Engineer: The target is a DNA-binding Lrp family transcriptional regulator from Rhizobiaceae, possibly just one domain of it.

Target sequence: MKPIFVQLQCAPGKTYEVADALYATELISELYSTSGDYDLLLKIYVDSEEDIGKFINDHVASIPGIVRSLTTLTFRAF

Starting minibinder sequence: SRPIVRGIQRSIKKHFRQLYSIRAKLRAGEIKASDPDTVALLKKIRSEARTNLGIAEQLLADAERDGDPAMTKTAALLRLGNKTVIAMVEDLL

A model of the two together, with the target as the first chain:
């Protein structure tokens, strides 16, 4: 499996509720609150055969309170 | 089937709690990743997750063969949870 990173912008006042829902999925390796245009940064391991767009829509973007997301794929660990 | 599923679900929940605790302790400087007790615990979590992964893969194969969509979804989540636990352990070792 390879890691991917997702940044989430949450609706005003919804960040803790979104974080709690993310922990409940039992899919999230690491989860951080962040400064800037996004509120949360999360690390997820995905299978190389996975449709990453569908995976994010099914397990992450479906959580109420998420306004937008940015997925960053990884190719090589140094 | 149902007791097996619930048992694996409980194990995944336990493994995530343990791994989050290990990371919190690492960040606080309370333990080191190289500590023998930490390494032993991580290897135990990985071994348990590997066993549960094999069971989840068999449940998934059986559910797909039987055309059982609810069990297919459930078994796929068990497979993913255990694969994630293994990946988290491997990242820490």
């Amino acid at each position: 499996m390879k890691p991917i990173f997702v940044q989430l912008q949450c609706a005003p006042g919804k960040t803790y509720e979104v974080a709690d829902a993310l922990y409940a999925t039992e899919l999230i390796s690491e989860l951080y609150s962040t400064s800037g245009d996004y509120d949360l940064l999360l690390k997820i391991y995905v299978d190389s055969e996975e449709d990453i767009g569908k995976f994010i829509n099914d397990h992450v973007a479906s959580i109420p309170g998420i306004v937008r997301s940015l997925t960053t794929l990884t190719f090589r660990a140094f | 089937s149902r007791p097996i599923v619930r048992g694996i679900q409980r194990s995944i929940k336990k493994h995530f709690r343990q791994l989050y605790s290990i990371r919190a302790k690492l960040r606080a400087g309370e333990i080191k990743a190289s500590d023998p007790d930490t390494v032993a615990l991580l290897k135990k979590i990985r071994s348990e997750a590997r066993t549960n992964l094999g069971i989840a893969e068999q449940l998934l194969a059986d559910a797909e063969r039987d055309g059982d969509p609810a069990m297919t979804k459930t078994a796929a989540l068990l497979r993913l949870g255990n694969k994630t636990v293994i990946a988290m352990v491997e990242d820490l070792l």

Analyst: All structures and effects on binding here come from computed models of the complex and assessments of their interfaces, not from measurement.

Engineer: The first mutant is Lys13Trp/Arg79Thr/Asp91Gly. Binder Lys13, in helix 1, forms a salt bridge with target Glu26. In helix 3, Arg79 pairs with target Asp47 and Asp91 with target Lys43. What happens?

Analyst: Predicted affinity decreases sharply, and no reliable binding pose emerges. Removing three charge pairs together is a plausible cause, though their shares cannot be separated.

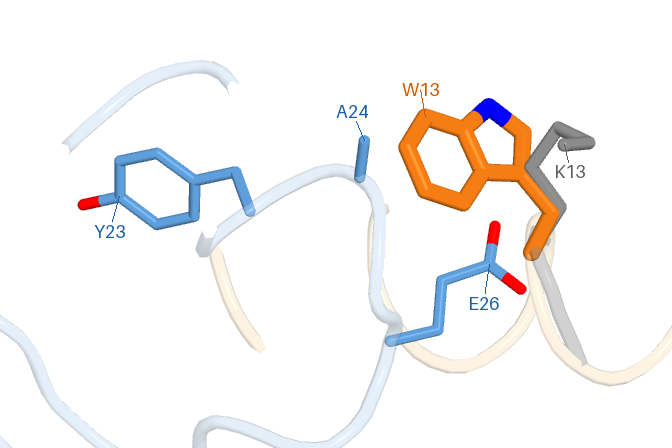
Lys13Trp overlaid on the earlier pose near target Tyr23, Ala24 and Glu26, with the old side chain gray, the new one orange and target residues blue. Only one of the repeated predictions is pictured each time, with dashes for its possible hydrogen bonds; only those that persist from model to model count as bonds in the text.

Engineer: Back on the starting design, what about Lys83Asn/Ala87Phe? In helix 3, Lys83 touches target Met1 and pairs with Asp47, while Ala87 rests against target Tyr45.

Analyst: There is a large decrease in predicted affinity, with no dependable pose. Asparagine cannot supply the positive charge, and phenylalanine may be too big for alanine's space.

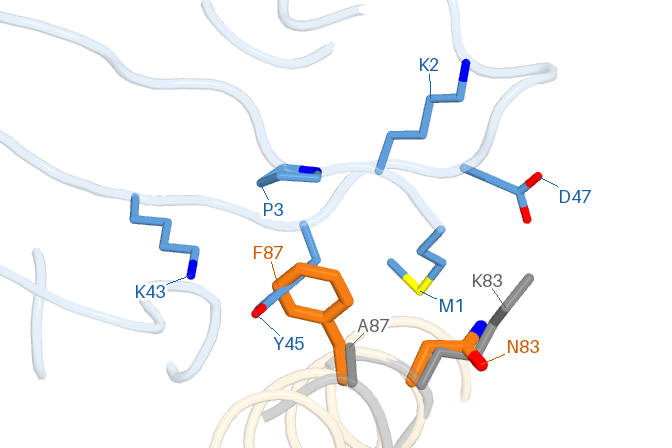
Lys83Asn/Ala87Phe overlaid on the earlier pose, near target Met1, Tyr45 and Asp47.

Engineer: And Phe16Ser/Thr84Trp? Binder Phe16 lies against target Glu26, and Thr84 grazes target Met1, Leu27 and Tyr45.

Analyst: Predicted affinity decreases steeply, leaving the binder's placement uncertain. Serine gives up the ring's packing surface, while tryptophan may crowd the neighbors that threonine just reaches.

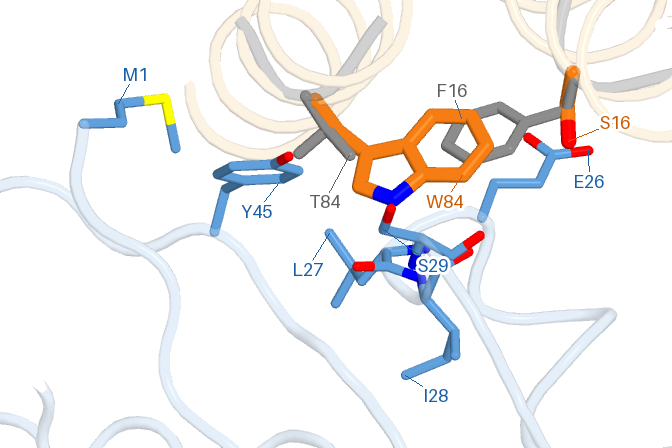
Phe16Ser/Thr84Trp overlaid on the earlier pose, near target Met1, Glu26, Leu27 and Tyr45.

Engineer: Next is Tyr20Asn/Ala87Ile/Asp91Gly. Binder Tyr20, in helix 1, contacts target Tyr23 and hydrogen-bonds to the backbone of Ile28. Ala87 and Asp91 meet target Tyr45 and Lys43.

Analyst: This brings a large decrease in predicted affinity and no trustworthy pose. Asparagine probably lacks the reach to replace tyrosine's ring and hydroxyl, but either helix 3 substitution could also contribute.

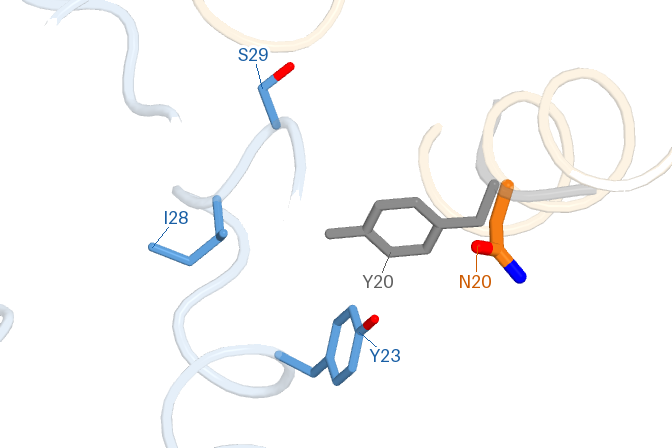
Tyr20Asn overlaid on the earlier pose, near target Tyr23, Ile28 and Ser29.

Engineer: How does Tyr20Val/Arg23Lys fare? Tyr20 meets target Tyr23 and Ile28. Binder Arg23 hydrogen-bonds to both the backbone and side chain of target Ser29 and pairs with Glu30.

Analyst: Predicted affinity decreases greatly, and the model cannot place the binder reliably. Lysine keeps the charge but has fewer hydrogen-bonding options, and valine offers neither a ring nor a hydroxyl. Either could matter.

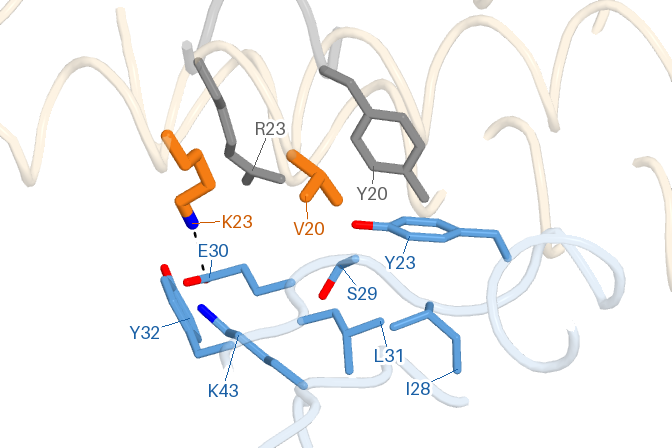
Tyr20Val/Arg23Lys near target Tyr23, Ile28, Ser29 and Glu30.

Engineer: What about Arg27Ile/Ala87Ile/Asp91Tyr? Binder Arg27, in helix 1, pairs with target Glu30 and both lies against and hydrogen-bonds to Tyr32. Ala87 and Asp91 face target Tyr45 and Lys43.

Analyst: The result is a steep decrease in predicted affinity, without a credible pose. Two charged partners for the target's strands disappear, and the added bulk in helix 3 may fit poorly.

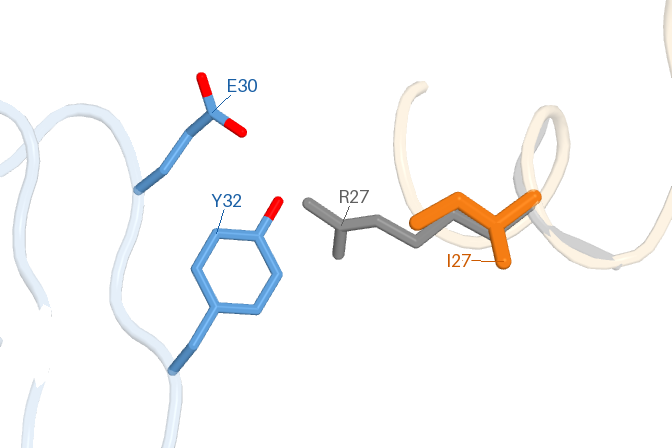
Arg27Ile overlaid on the earlier pose, near target Glu30 and Tyr32.

Engineer: Consider Arg23Gln/Leu41Lys. Binder Arg23 engages target Ser29 and Glu30, while Leu41, in helix 2, has no persistent target contact.

Analyst: Predicted affinity increases, and this becomes the running best. Gln23 keeps only the hydrogen bond to the backbone of target Ser29, and Lys41 has no lasting contact either. The contacts don't explain the gain, and neither substitution can be credited alone. They do suggest that a charge at binder position 23 is dispensable.

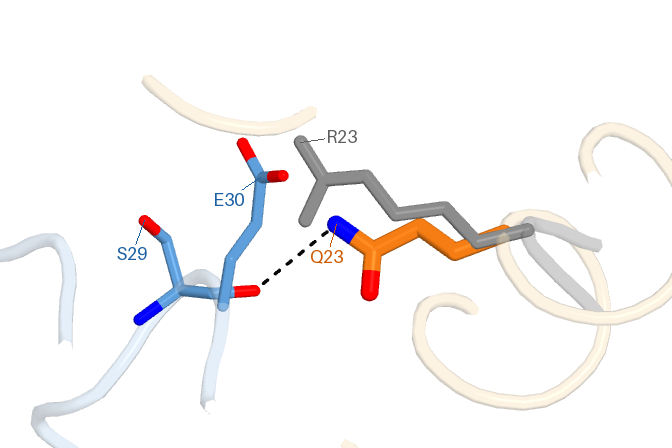
Arg23Gln near target Ser29 and Glu30.

Engineer: On that background comes Ile12Val/Leu80Gly/Gly81Arg. Binder Ile12 touches target Glu26, Leu80 lies against target Leu27 and Phe55, and Gly81 makes no regular contact.

Analyst: Predicted affinity increases greatly, so all three substitutions join Gln23 and Lys41 in the running best. Arg81 hydrogen-bonds to the backbone of target Thr25, lies along Glu26 and Leu27, and forms a salt bridge with Glu26. Val12 still touches that glutamate. Gly80 only brushes target Leu27, which binder Leu77 now contacts, while binder Asp91 loses a hydrogen bond to target Tyr45.

Arginine plausibly suits this acidic loop because its long stem supplies packing and its tip supplies charge and hydrogen bonds. Its contribution is not isolated, however.

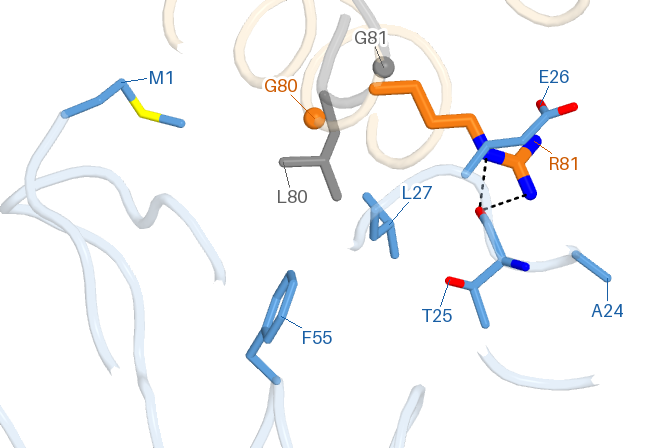
Leu80Gly/Gly81Arg near target Thr25, Glu26, Leu27 and Phe55.

Engineer: From there, what does Val12Arg/Lys13Tyr/Phe16Met do? Binder Val12 and Phe16 both rest against target Glu26, which Lys13 now only grazes.

Analyst: It causes a large decrease in predicted affinity. Arg12 adds a salt bridge to target Glu26, Met16 still contacts it, and Tyr13 grazes it. Binder Arg81 and Asp91 gain hydrogen bonds to target Ala24 and Tyr45, respectively, but Leu77 loses target Leu27. The contacts don't readily explain the decrease, and an extra salt bridge evidently guarantees nothing.

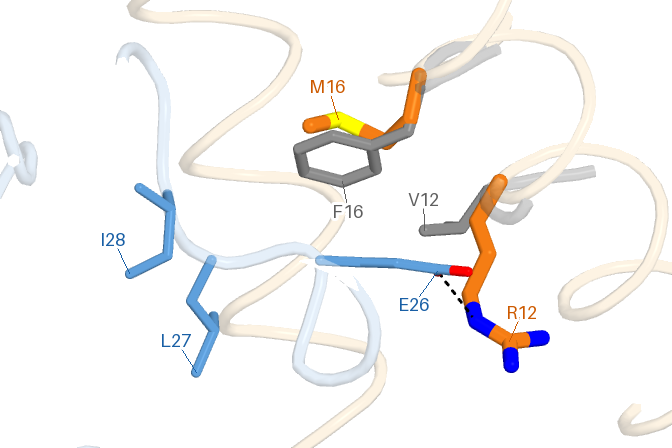
Val12Arg/Phe16Met near target Glu26, Leu27 and Ile28.

Engineer: And Val12Glu/Phe16Trp/Asp91Asn? The first two binder positions touch target Glu26. Asp91 pairs with target Lys43 but also sits near the like-charged Glu30.

Analyst: Predicted affinity decreases sharply, with no settled pose. Glu12 may repel target Glu26, and Trp16 needs more room. Asn91 would remove the repulsion from Glu30, but at the cost of the salt bridge.

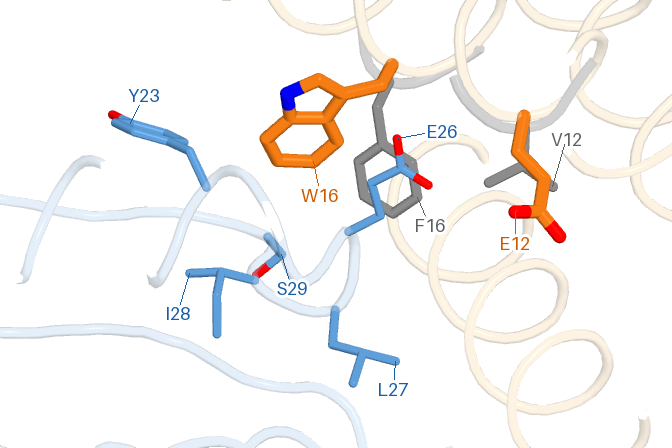
Val12Glu/Phe16Trp overlaid on the earlier pose, near target Tyr23, Glu26 and Leu27.

Engineer: Take Arg27Met/Leu77Gly/Asp91Asn. Binder Arg27 holds target Glu30 and Tyr32, Leu77 contacts target Leu27, and Asp91 pairs with target Lys43.

Analyst: A large decrease in predicted affinity follows. Met27 still lies against target Tyr32 but makes neither polar interaction, Gly77 loses contact, and Asn91 merely brushes target Glu30, Lys43 and Tyr45. Binder Val12 also loses target Glu26, and Arg81 loses Thr25 and Leu27. The grip seems to loosen at both the strands and the loop.

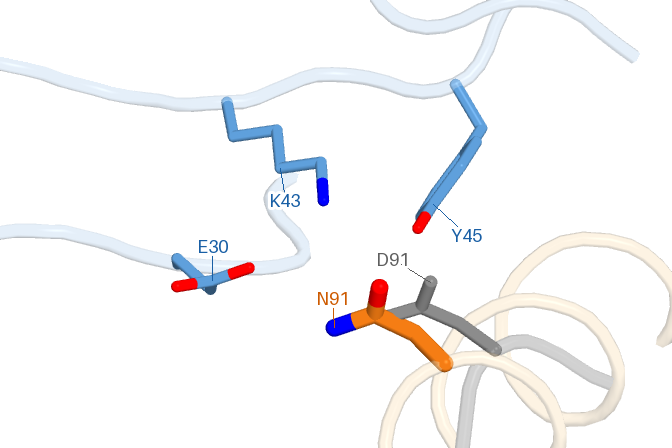
Asp91Asn near target Glu30, Lys43 and Tyr45.

Engineer: What about Arg27Leu/Leu77Asp/Arg81Gln? Binder Arg27 meets target Glu30 and Tyr32, Leu77 meets target Leu27, and Arg81 spans the target loop from Thr25 to Leu27.

Analyst: Predicted affinity decreases substantially. Binder Leu27 makes no lasting contact, and Asp77 only grazes target His59. Gln81 preserves the backbone hydrogen bond and packing, but not the salt bridge to target Glu26. Losing two charge pairs and a hydrophobic contact probably accounts for the result.

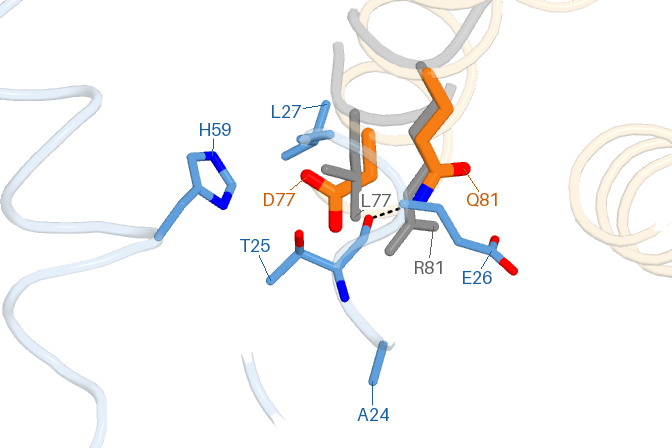
Leu77Asp/Arg81Gln near target Thr25, Glu26, Leu27 and His59.

Engineer: Next is Tyr20Phe/Arg27Glu/Met88Leu. Binder Tyr20 engages target Tyr23 and Ile28, Arg27 pairs with target Glu30, and Met88 rests against target Ser29.

Analyst: The decrease in predicted affinity is large, and the pose is unresolved. Phenylalanine lacks the hydroxyl for the backbone hydrogen bond, and Glu27 would put a negative charge beside target Glu30. The effect of Leu88 cannot be separated from these.

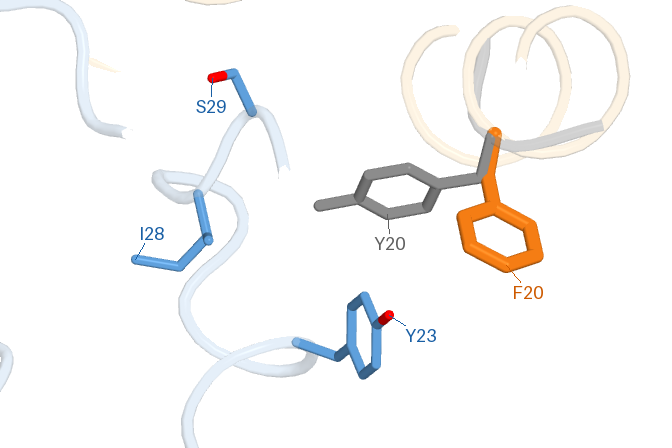
Tyr20Phe overlaid on the earlier pose, near target Tyr23, Ile28 and Ser29.

Engineer: How about Arg27Gln/Lys83Leu? Binder Arg27 contacts target Glu30 and Tyr32, while Lys83 touches target Met1 and pairs with Asp47.

Analyst: Predicted affinity decreases steeply. Gln27 has no stable contact, Leu83 keeps only target Met1, and binder Val12 loses target Glu26. Binder Arg79 picks up the salt bridge to target Asp47, and Asp91 hydrogen-bonds to target Tyr45, apparently without compensating. Every replacement of Arg27 so far accompanies a large decrease, which suggests its length and charge matter, though it never changes alone.

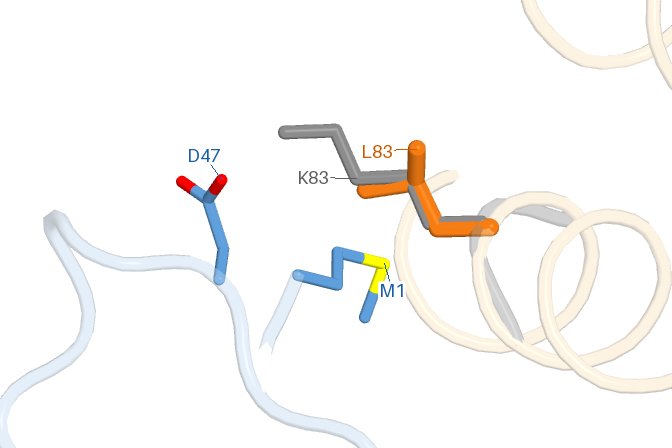
Lys83Leu near target Met1 and Asp47.

Engineer: And Tyr20Trp/Gln23Ser/Asp91Tyr? Binder Tyr20 and Gln23 hydrogen-bond to the backbone of target Ile28 and Ser29, respectively, and Asp91 pairs with target Lys43.

Analyst: Predicted affinity decreases greatly, with no convincing pose. Tryptophan puts its hydrogen-bond donor in a different place, serine may be too short to reach the backbone, and Tyr91 lacks the charge to pair with lysine.

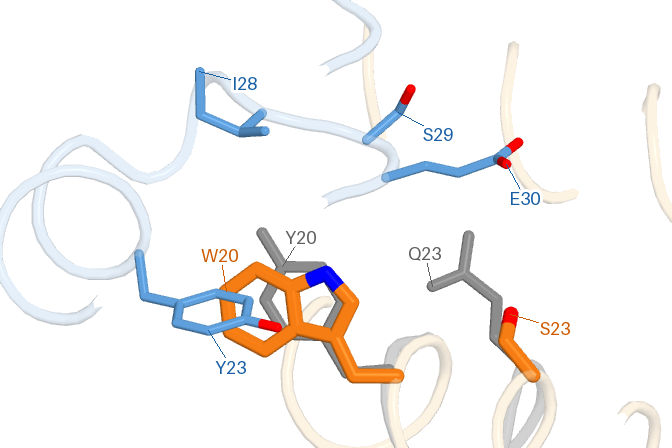
Tyr20Trp/Gln23Ser near target Tyr23, Ile28, Ser29 and Glu30.

Engineer: What does Lys13Thr/Phe16Trp do? Binder Lys13 grazes target Glu26, and Phe16 lies against it.

Analyst: Predicted affinity decreases, though less severely, and the binder adopts a different pose. Thr13 hydrogen-bonds to target Glu26. Trp16 contacts target Ala19, Asp20, Tyr23 and Leu31, with a hydrogen bond to Asp20. The larger ring may favor this other site at the expense of the original fit.

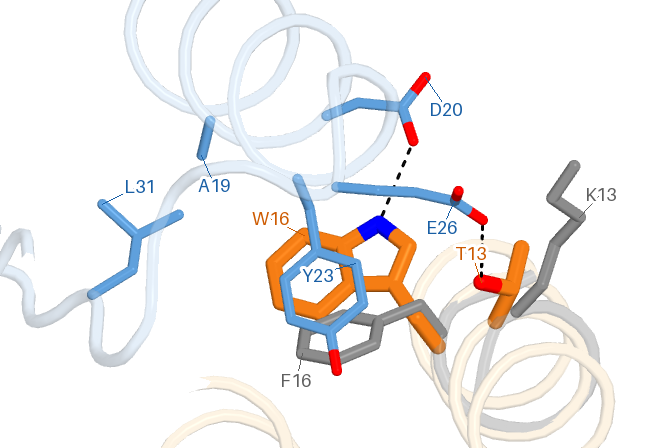
Lys13Thr/Phe16Trp near target Ala19, Asp20, Tyr23, Glu26 and Leu31, with the old binder overlaid on the new pose.

Engineer: Consider Tyr20Glu/Gln23Trp. Binder Tyr20 meets target Tyr23 and the Ile28 backbone, and Gln23 meets the backbone of target Ser29.

Analyst: There is a sharp decrease in predicted affinity, and no reliable placement. Glutamate trades an aromatic hydrogen-bond donor for a negative charge near an already acidic surface, and tryptophan may be too bulky to stand in for glutamine.

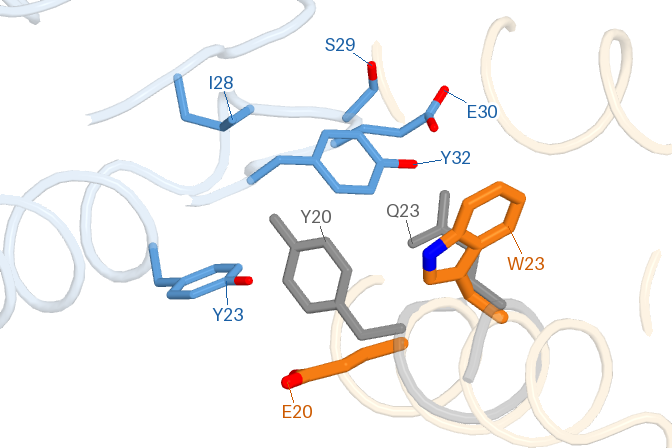
Tyr20Glu/Gln23Trp overlaid on the earlier pose, near target Tyr23, Ile28, Ser29 and Glu30.

Engineer: What about Gln23Asn/Arg81Thr/Thr84Ile? Binder Gln23 hydrogen-bonds to target Ser29, Arg81 engages target Thr25, Glu26 and Leu27, and Thr84 brushes target Met1, Leu27 and Tyr45.

Analyst: Predicted affinity decreases by a wide margin, and the pose is uncertain. Asn23 and Thr81 may both fall short of the target backbone, and Thr81 cannot form a salt bridge. The role of Ile84 is unclear.

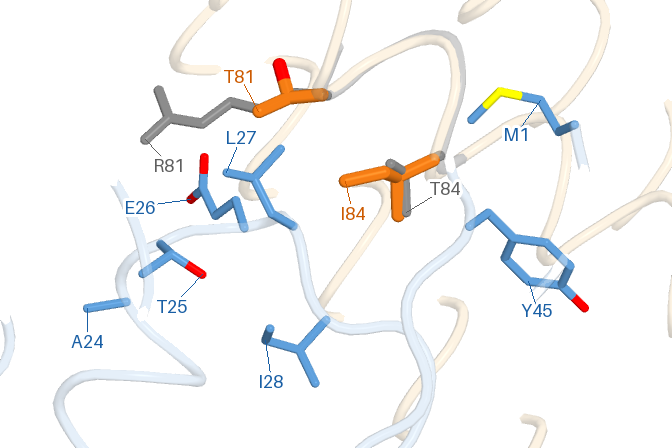
Arg81Thr/Thr84Ile overlaid on the earlier pose, near target Met1, Thr25, Glu26, Leu27 and Tyr45.

Engineer: Which design is best overall?

Analyst: It is the starting binder with Ile12Val/Arg23Gln/Leu41Lys/Leu80Gly/Gly81Arg. Its predicted affinity is far higher than at the start, and its interface is modelled with confidence.

Final sequence: SRPIVRGIQRSVKKHFRQLYSIQAKLRAGEIKASDPDTVAKLKKIRSEARTNLGIAEQLLADAERDGDPAMTKTAALLRGRNKTVIAMVEDLL

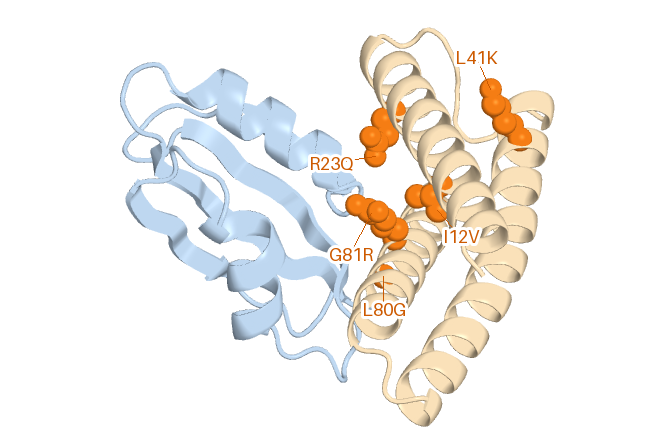
The final complex, with the target pale blue, the binder pale orange and side chains that differ from the start as orange spheres.

Engineer: So what does this target want from a binder?

Analyst: The predictions favor contacts from helices 1 and 3, with the caution that every mutant combines substitutions, so individual preferences are inferred.

In helix 1, they favor tyrosine at 20, with its ring against target Tyr23 and its hydroxyl at the Ile28 backbone. Position 23 suits a long hydrogen-bond donor such as glutamine for the target Ser29 backbone, and 27 suits arginine for target Glu30 and Tyr32. Val12 and Phe16 supply packing against target Glu26.

In helix 3, they favor arginine at 81 for the loop around target Glu26, alongside glycine at 80, and leucine at 77 for target Leu27. Lys83 and Asp91 provide complementary charges for target Asp47 and Lys43. Small Ala87 fits against target Tyr45, and Met88 covers Ser29.

The predictions disfavor removing those charge pairs, adding acidic residues at binder positions 12, 20, 27 or 77, shortening the side chains that reach the target backbone, and adding bulk at 16, 84 or 87.